Designing a minibinder against bacterial single-stranded DNA-binding protein

The starting design is a helical minibinder of 65 residues, set against a bacterial single-stranded DNA-binding protein. All structures and binding effects here are model predictions, not experimental findings.

Target: MAGINKVILLGNLGKDPEIRYLEGGTAVANFTLATSENYKDKTTGERKTITEWHNVVLWRGLAEITEKYLKKGNQVYIEGKLRTRSWQDKDGNTRYTTEIVAENMQMIGRKDENTSSTPSDTSAPSTPEIEQNNSMEDDLPF

Starting design: DPSYYEFLNPREFRRVMNTLFSMARKTKDPEVRSAILEVAYDIYARTKNKKNREIYLELYAAFLQ

Here is the predicted structure of the unmutated complex.
């Protein structure tokens, strides 16, 4: 039986989406997505929140929708798959970048600027080094 | 594929897109749904008509809600 590569996320955009167009007009967009989990520390009794940041890449129609309708803080549901790519930095070191390639998306938030007050916008580092994916971007001509 | 879709007027284009998104909504097979959505995007990528491009985005956004 072949393996399974499936990711399901429900979270909030950490930044406004970025979009690029390949030579042929194909769109690709990316954003970071925050997912949070609450738990109680068994040792201290404190309630804690763990936030994970995900690099989401969207292609073609999903990329176009993302650029037009999504902004930082908007909530989305994502189905996709993990993709890890390698590249070499300018010192010759091999680096790895893991992204979630979206296959399906649902926009959960309504189109209403007055209700865009997601309260806790956690300021975790939200700009990973996506720009340093040169070898994979040659395949994606960006 | 033929360039027929490049020359659709907005009414014709909306009808084609409504049909495609309706089919995608009804199918239970994720691979068929994905293929239909790719056809819709391919048609969108061929049109230069700005109104047609707006129609695609409007209908696809509604499909994603």
């Amino acid at each position: 039986m072949a393996g399974i590569n499936k990711v399901i996320l429900l979270g909030n955009l950490g930044k406004d989406p970025e979009i690029r167009y390949l030579e042929g007009g194909t769109a690709v967009a990316n954003f970071t997505l925050a997912t949070s989990e609450n738990y109680k520390d068994k040792t201290t009794g404190e309630r804690k929140t763990i936030t994970e940041w995900h690099n989401v890449v969207l292609w073609r129609g999903l990329a176009e929708i993302t650029e037009k309708y999504l902004k930082k803080g908007n909530q989305v549901y994502i189905e996709g798959k993990l993709r890890t790519r390698s590249w070499q930095d300018k010192d010759g070191n091999t680096r790895y970048t893991t992204e979630i390639v979206a296959e399906n998306m649902q926009m959960i938030g309504r189109k209403d600027e007055n209700t865009s007050s997601t309260p806790s916008d956690t300021s975790a580092p939200s700009t990973p080094e996506i720009e340093q994916n040169n070898s994979m971007e040659d395949d994606l001509p960006f | 594929d033929p360039s027929y879709y490049e020359f659709l007027n907005p009414r014709e284009f909306r009808r084609v897109m409504n049909t495609l998104f309706s089919m995608a909504r009804k199918t239970k097979d994720p691979e068929v749904r994905s293929a239909i959505l790719e056809v819709a995007y391919d048609i969108y990528a061929r049109t230069k008509n700005k109104k047609n491009r707006e129609i695609y985005l409007e209908l696809y956004a509604a499909f994603l809600q």

The binder engages the target mainly through helices 3 and 4. From helix 3, Tyr41 lies against the target's Arg60 and Gly61, Asp42 forms a salt bridge with Arg60, and Tyr44 meets Glu64. From helix 4, Leu57, Tyr60, Ala61 and Leu64 cover the target helix running from Gly61 to Tyr69. Binder Leu64 also touches target Met105 and shares a backbone hydrogen bond with Met107. Each mutant is compared with the parent sequence, the best design so far.

Mutant 1. S34M appears to boost predicted binding. Ser34, in helix 3, has no steady target contact, while the longer methionine just grazes the target's Glu103. Binder Leu64 meanwhile loses its backbone bond to target Met107, so the contacts hardly explain the gain. Met34 joins the parent sequence.

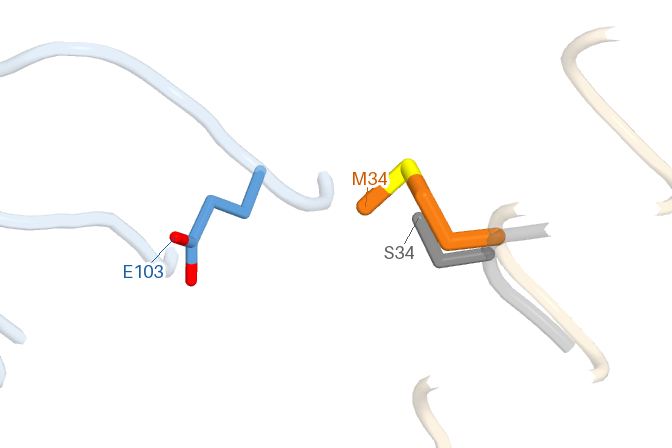
S34M beside target Glu103, with the old side chain gray, the new one orange and target residues blue. Dashes in these pictures mark polar contacts in a single prediction; only those that persist from model to model count as bonds in the text.

Mutant 2. With E38Y, the modelled hold on the target is far looser. Glu38, in helix 3, forms a salt bridge with the target's Arg60. Tyrosine removes the charge and adds bulk, either of which may explain why no reliable pose emerges. Glu38 stays.

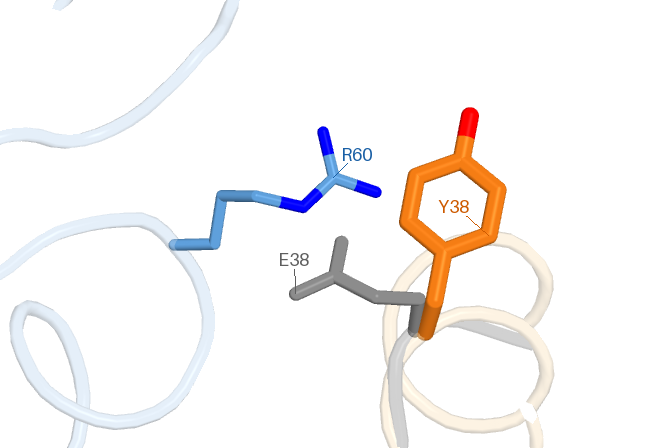
E38Y overlaid on the parent's pose, with target Arg60.

Mutant 3. For predicted binding, Y41M is highly detrimental. In the parent, Tyr41 rests against the target's Arg60 and Gly61 and hydrogen-bonds to the backbone of Ala27. Methionine has neither ring nor hydroxyl to reproduce this, and the mutant cannot be placed with confidence. Tyr41 stays.

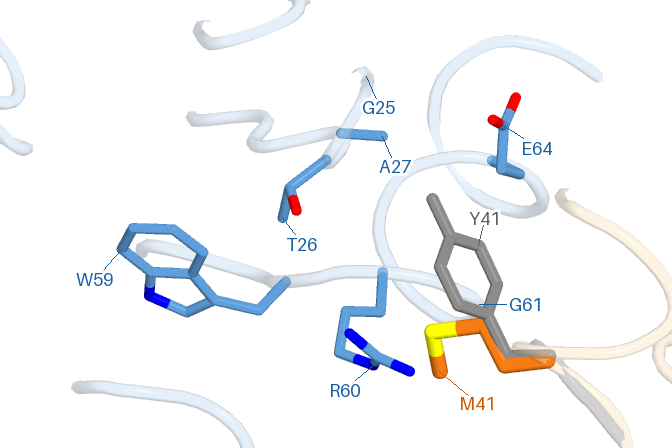
Y41M overlaid on the parent's pose, near target Ala27, Arg60 and Gly61.

Mutant 4. R53H appears to compromise modelled binding severely, and is dropped. Arg53, in helix 4, has no steady target contact, yet histidine leaves the pose uncertain. The contacts give no reason, though a long positive side chain may suit this partly acidic surface.

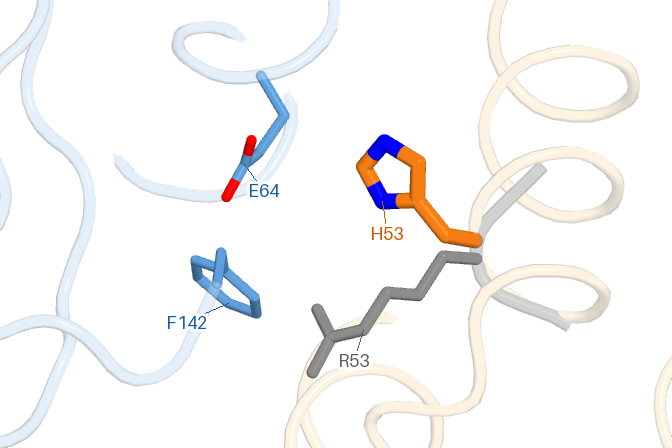
R53H overlaid on the parent's pose, with target Glu64 and Phe142.

Mutant 5. After L57I, the predicted hold is about as tight as before. Leu57, in helix 4, lies against the target's Glu64 and Lys68, and isoleucine also reaches Ile65 and Tyr69. Either hydrophobic shape seems to serve, and the wider contact brings no clear gain. Leu57 stays.

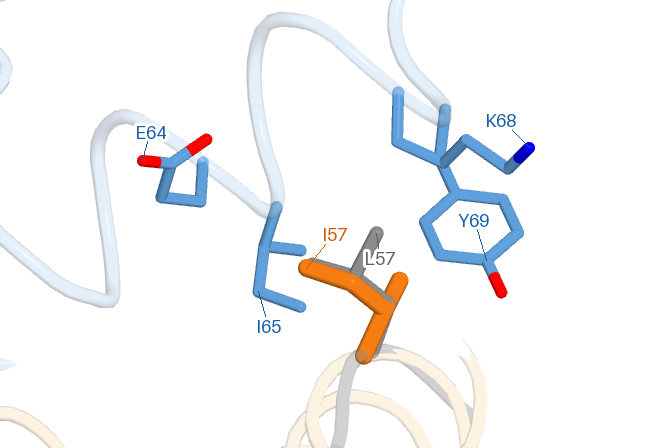
L57I among target Glu64, Ile65, Lys68 and Tyr69.

Mutant 6. For computed binding, E38D is beneficial. Aspartate keeps glutamate's salt bridge to the target's Arg60, and a hydrogen bond involving the backbone replaces the side-chain packing. The shorter acid probably sits at a better distance from the arginine. Asp38 enters the parent sequence.

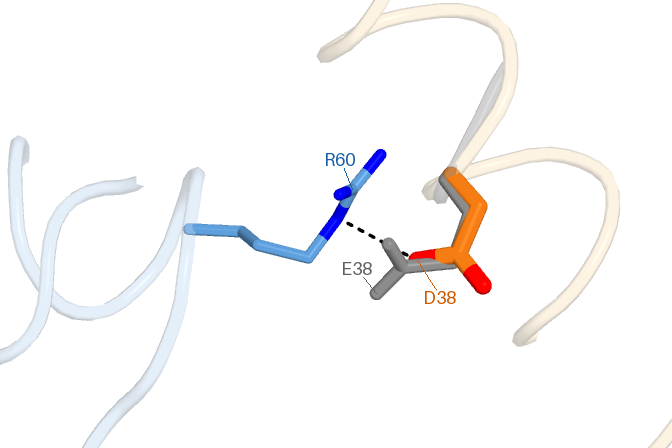
E38D with target Arg60, the old binder overlaid on the new pose.

Mutant 7. L64Q appears to weaken predicted binding greatly. Leu64, late in helix 4, nestles against the target's Leu62 and Ile65, while the glutamine mutant finds no dependable pose. A polar amide is presumably a poor partner for this hydrophobic patch. Leu64 stays.

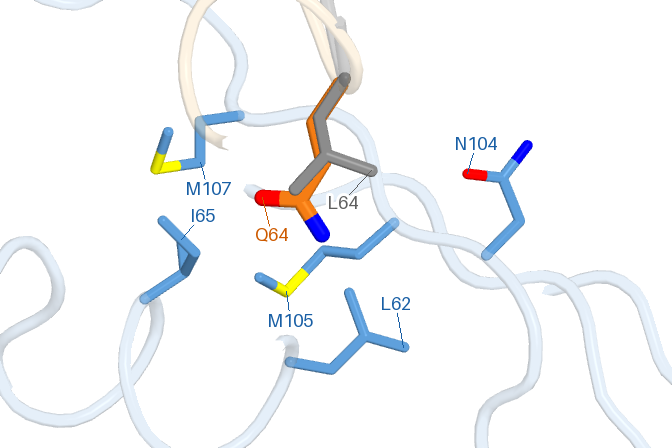
L64Q overlaid on the parent's pose, near target Leu62, Ile65 and Met107.

Mutant 8. K51Y leaves the modelled hold much looser, and is discarded. Lys51, in helix 4, makes no lasting target contact, but with tyrosine there the binder's placement becomes doubtful. The contacts do not explain why.

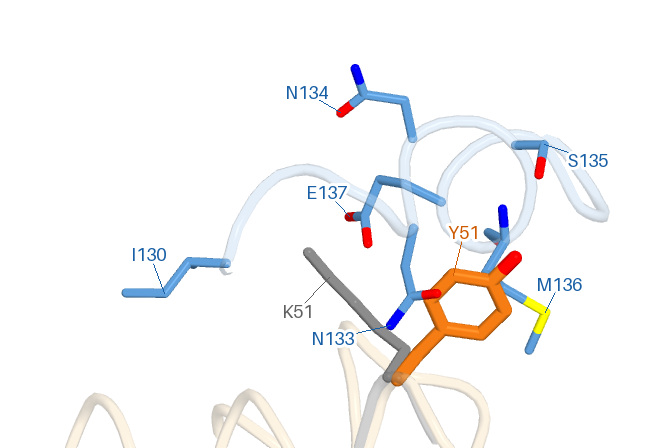
K51Y overlaid on the parent's pose, near target Ile130 and Asn133 to Glu137.

Mutant 9. Y56H is detrimental to predicted binding. Tyr56, in helix 4, leans on the target's Gly61, a contact the smaller histidine does not keep. The pose shifts, and binder Tyr41 loses its bond to target Ala27. New contacts from binder Leu64 and Gln65 to target Met107 apparently fail to compensate. Tyr56 stays.

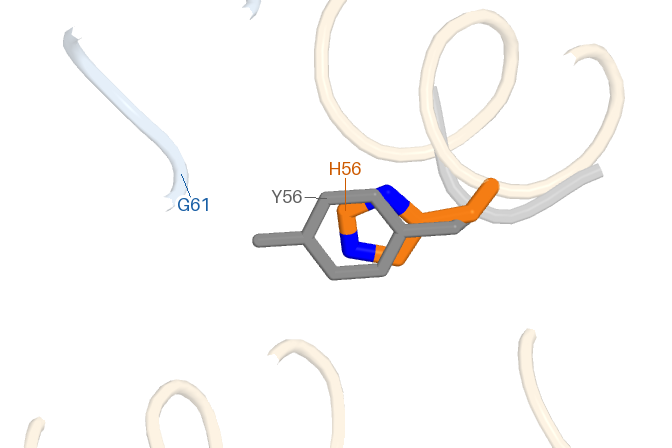
Y56H beside target Gly61.

Mutant 10. A61R appears to compromise computed binding badly. Ala61, in helix 4, sits against the target's Tyr69, whereas arginine yields no trustworthy pose. A long, charged side chain probably cannot fit where a methyl group does. Ala61 stays.

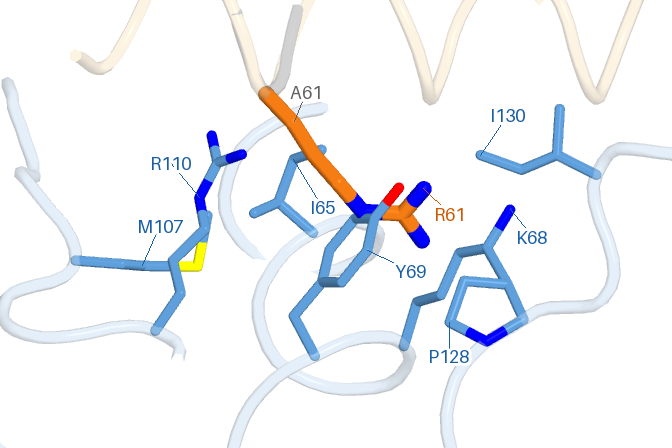
A61R overlaid on the parent's pose, near target Ile65, Lys68 and Tyr69.

Mutant 11. With Y41K, the expected hold is far looser. Lysine gives up the ring that covers the target's Arg60 and Gly61 and the hydroxyl suited to bonding with Ala27, and no clear pose results. Positive charge beside Arg60 may add to the cost. The swap is dropped.

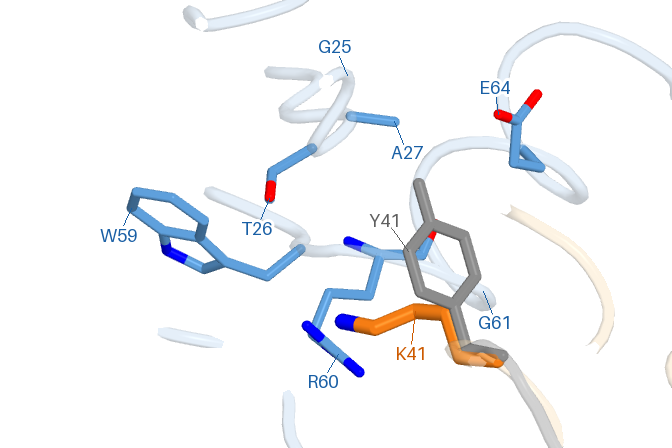
Y41K overlaid on the parent's pose, near target Ala27, Arg60 and Gly61.

Mutant 12. For predicted binding, A62S is beneficial. Neither alanine nor serine at this helix 4 position touches the target steadily, so the contacts leave the gain unexplained. Ser62 is carried into the parent sequence.

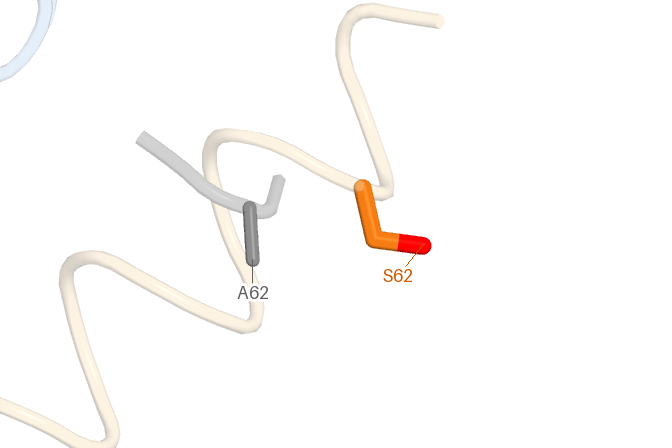
A62S, with no target residue close enough to draw.

Mutant 13. T47S appears to compromise modelled binding. This binder loop position has no steady target contact with either side chain. Elsewhere, binder Tyr41 gains contact with target Glu64, and binder Arg53 forms salt bridges with target Glu64 and Glu67. These gains do not explain a loss, but the missing methyl may have supported the loop. Thr47 stays.

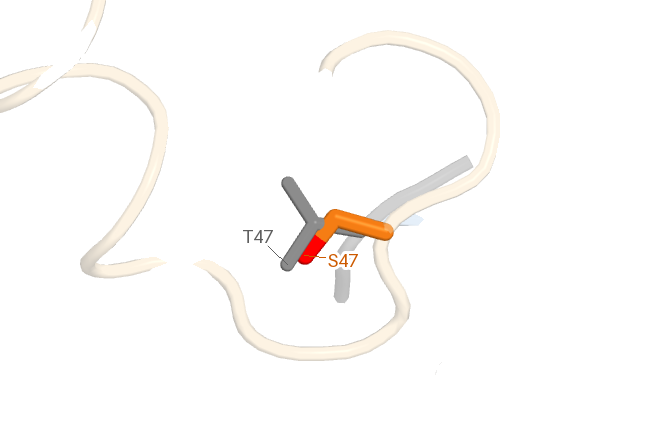
T47S, with no target residue near enough to show.

Mutant 14. Y56F makes the predicted hold much looser. Phenylalanine lacks only the hydroxyl, yet loses the contact with target Gly61. Binder Tyr41 and Leu57 also let go of target Ala27 and Glu64 respectively, although binder Met34 gains contact with target Glu103 and binder Leu64 bonds to target Met107. Taken with the histidine result, this suggests that both tyrosine's reach and its hydroxyl help seat the binder. Tyr56 stays.

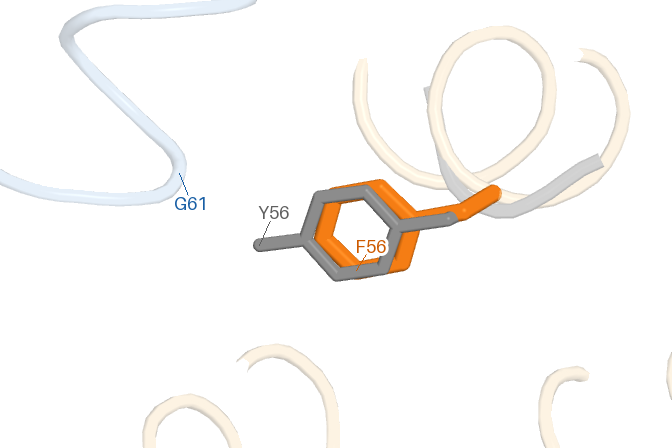
Y56F beside target Gly61.

Mutant 15. For computed binding, Y60K is strongly detrimental. Tyr60, in helix 4, spreads over the target's Gly61, Leu62 and Ile65, while the lysine mutant has no well-defined pose. A flexible, charged chain is probably a poor cover for this nonpolar surface. Tyr60 stays.

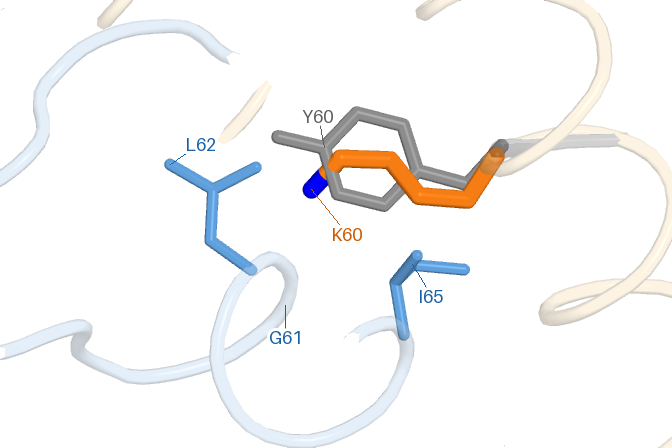
Y60K overlaid on the parent's pose, with target Gly61, Leu62 and Ile65.

Mutant 16. Y5L appears to be neutral for predicted binding. The position lies in helix 1, and neither side chain makes steady contact with the target, which fits the outcome. The parent keeps Tyr5.

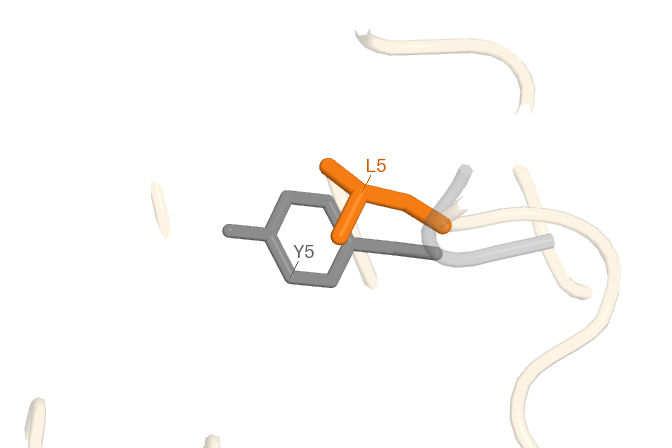
Y5L, the old binder overlaid on the new pose, with no target residue close enough to draw.

Mutant 17. Reverting with D38E loosens the modelled hold. Asp38 has both a salt bridge and a hydrogen bond to the target's Arg60, which glutamate now only brushes, although binder Met34 gains contact with target Glu103. The charge is unchanged, so length again seems to matter. Asp38 stays.

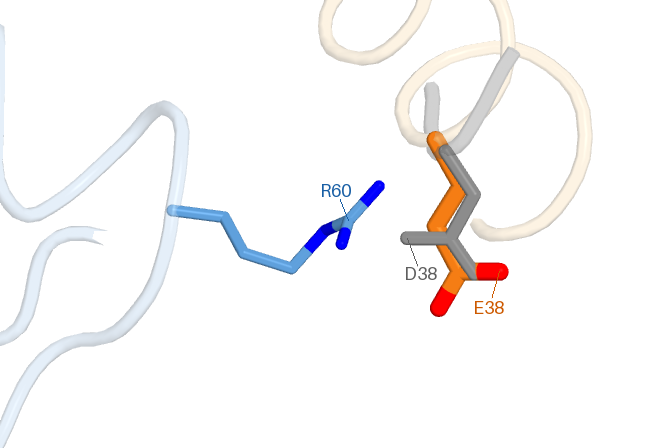
D38E beside target Arg60.

Mutant 18. Y41E is very detrimental to predicted binding. Glutamate forms a salt bridge with the target's Arg60 and bonds to the backbone of Gly61, but tyrosine's bond to Ala27 disappears. Binder Asp38 loses its links to Arg60, and binder Leu57 leaves target Lys68, despite gains at binder Met34, Arg53 and Leu64. The new acid seems to compete with Asp38 without replacing the ring. Tyr41 stays.

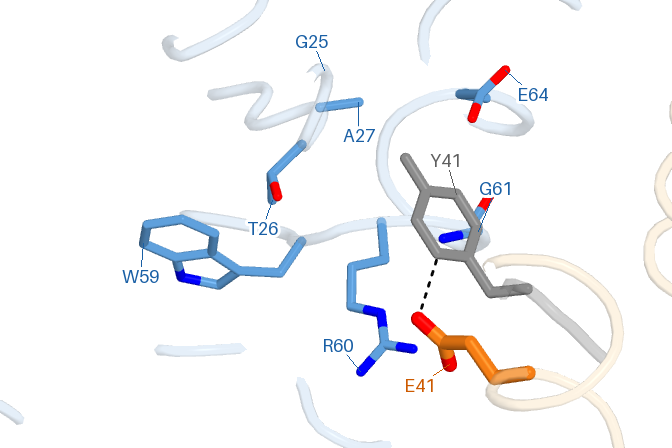
Y41E near target Ala27, Arg60 and Gly61.

Mutant 19. Y41D appears to compromise computed binding heavily. Aspartate likewise pairs with the target's Arg60 and bonds to Gly61, and the pose shifts. The Ala27 bond, Asp38's links to Arg60 and Leu57's contact with Lys68 all go, while binder Arg53, Ala61 and Leu64 gain contacts. Acidic, basic and nonpolar replacements all fare badly, which points to the loss of tyrosine itself. Tyr41 stays.

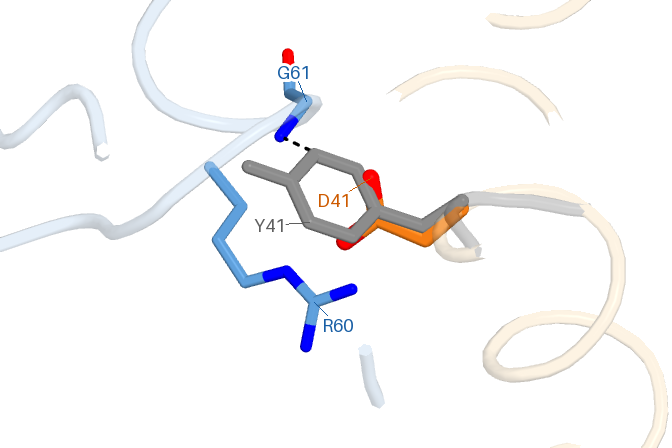
Y41D with target Arg60 and Gly61, the old binder overlaid on the new pose.

The best design overall is mutant 12, carrying S34M, E38D and A62S. It is predicted to bind far better than the start, with a confidently modelled interface.

Final design: DPSYYEFLNPREFRRVMNTLFSMARKTKDPEVRMAILDVAYDIYARTKNKKNREIYLELYASFLQ

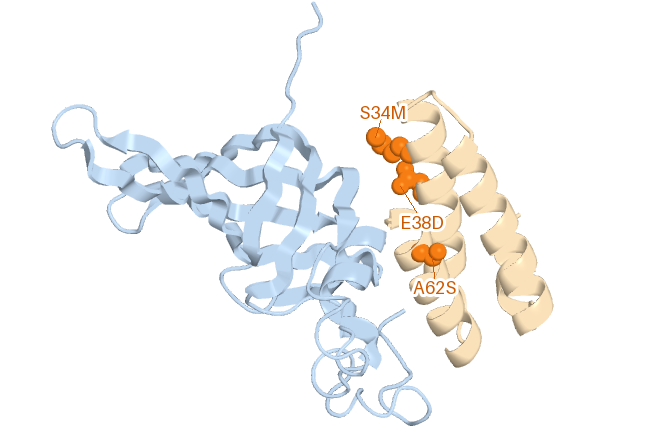
The final complex, target pale blue and binder pale orange, with side chains that differ from the start as orange spheres.

The predictions favor a binder that grips the target's Arg60 and covers the helix after it. On helix 3, that means a short acid at 38 and tyrosine at 41, which also reaches the backbone of target Ala27. Binder Asp42 and Tyr44 meet target Arg60 and Glu64 respectively, though neither is varied here. On helix 4, the predictions favor tyrosines at 56 and 60 over target Gly61, leucine or isoleucine at 57, a small residue at 61 against target Tyr69, and leucine at 64 against target Leu62 and Ile65.

They also favor Met34, Thr47, Lys51, Arg53 and Ser62 in the binder, for reasons the contacts leave unclear. They argue against charged or polar swaps at binder positions 60, 61 and 64, against a longer or aromatic residue at 38, and against giving up Tyr41, even for a new salt bridge.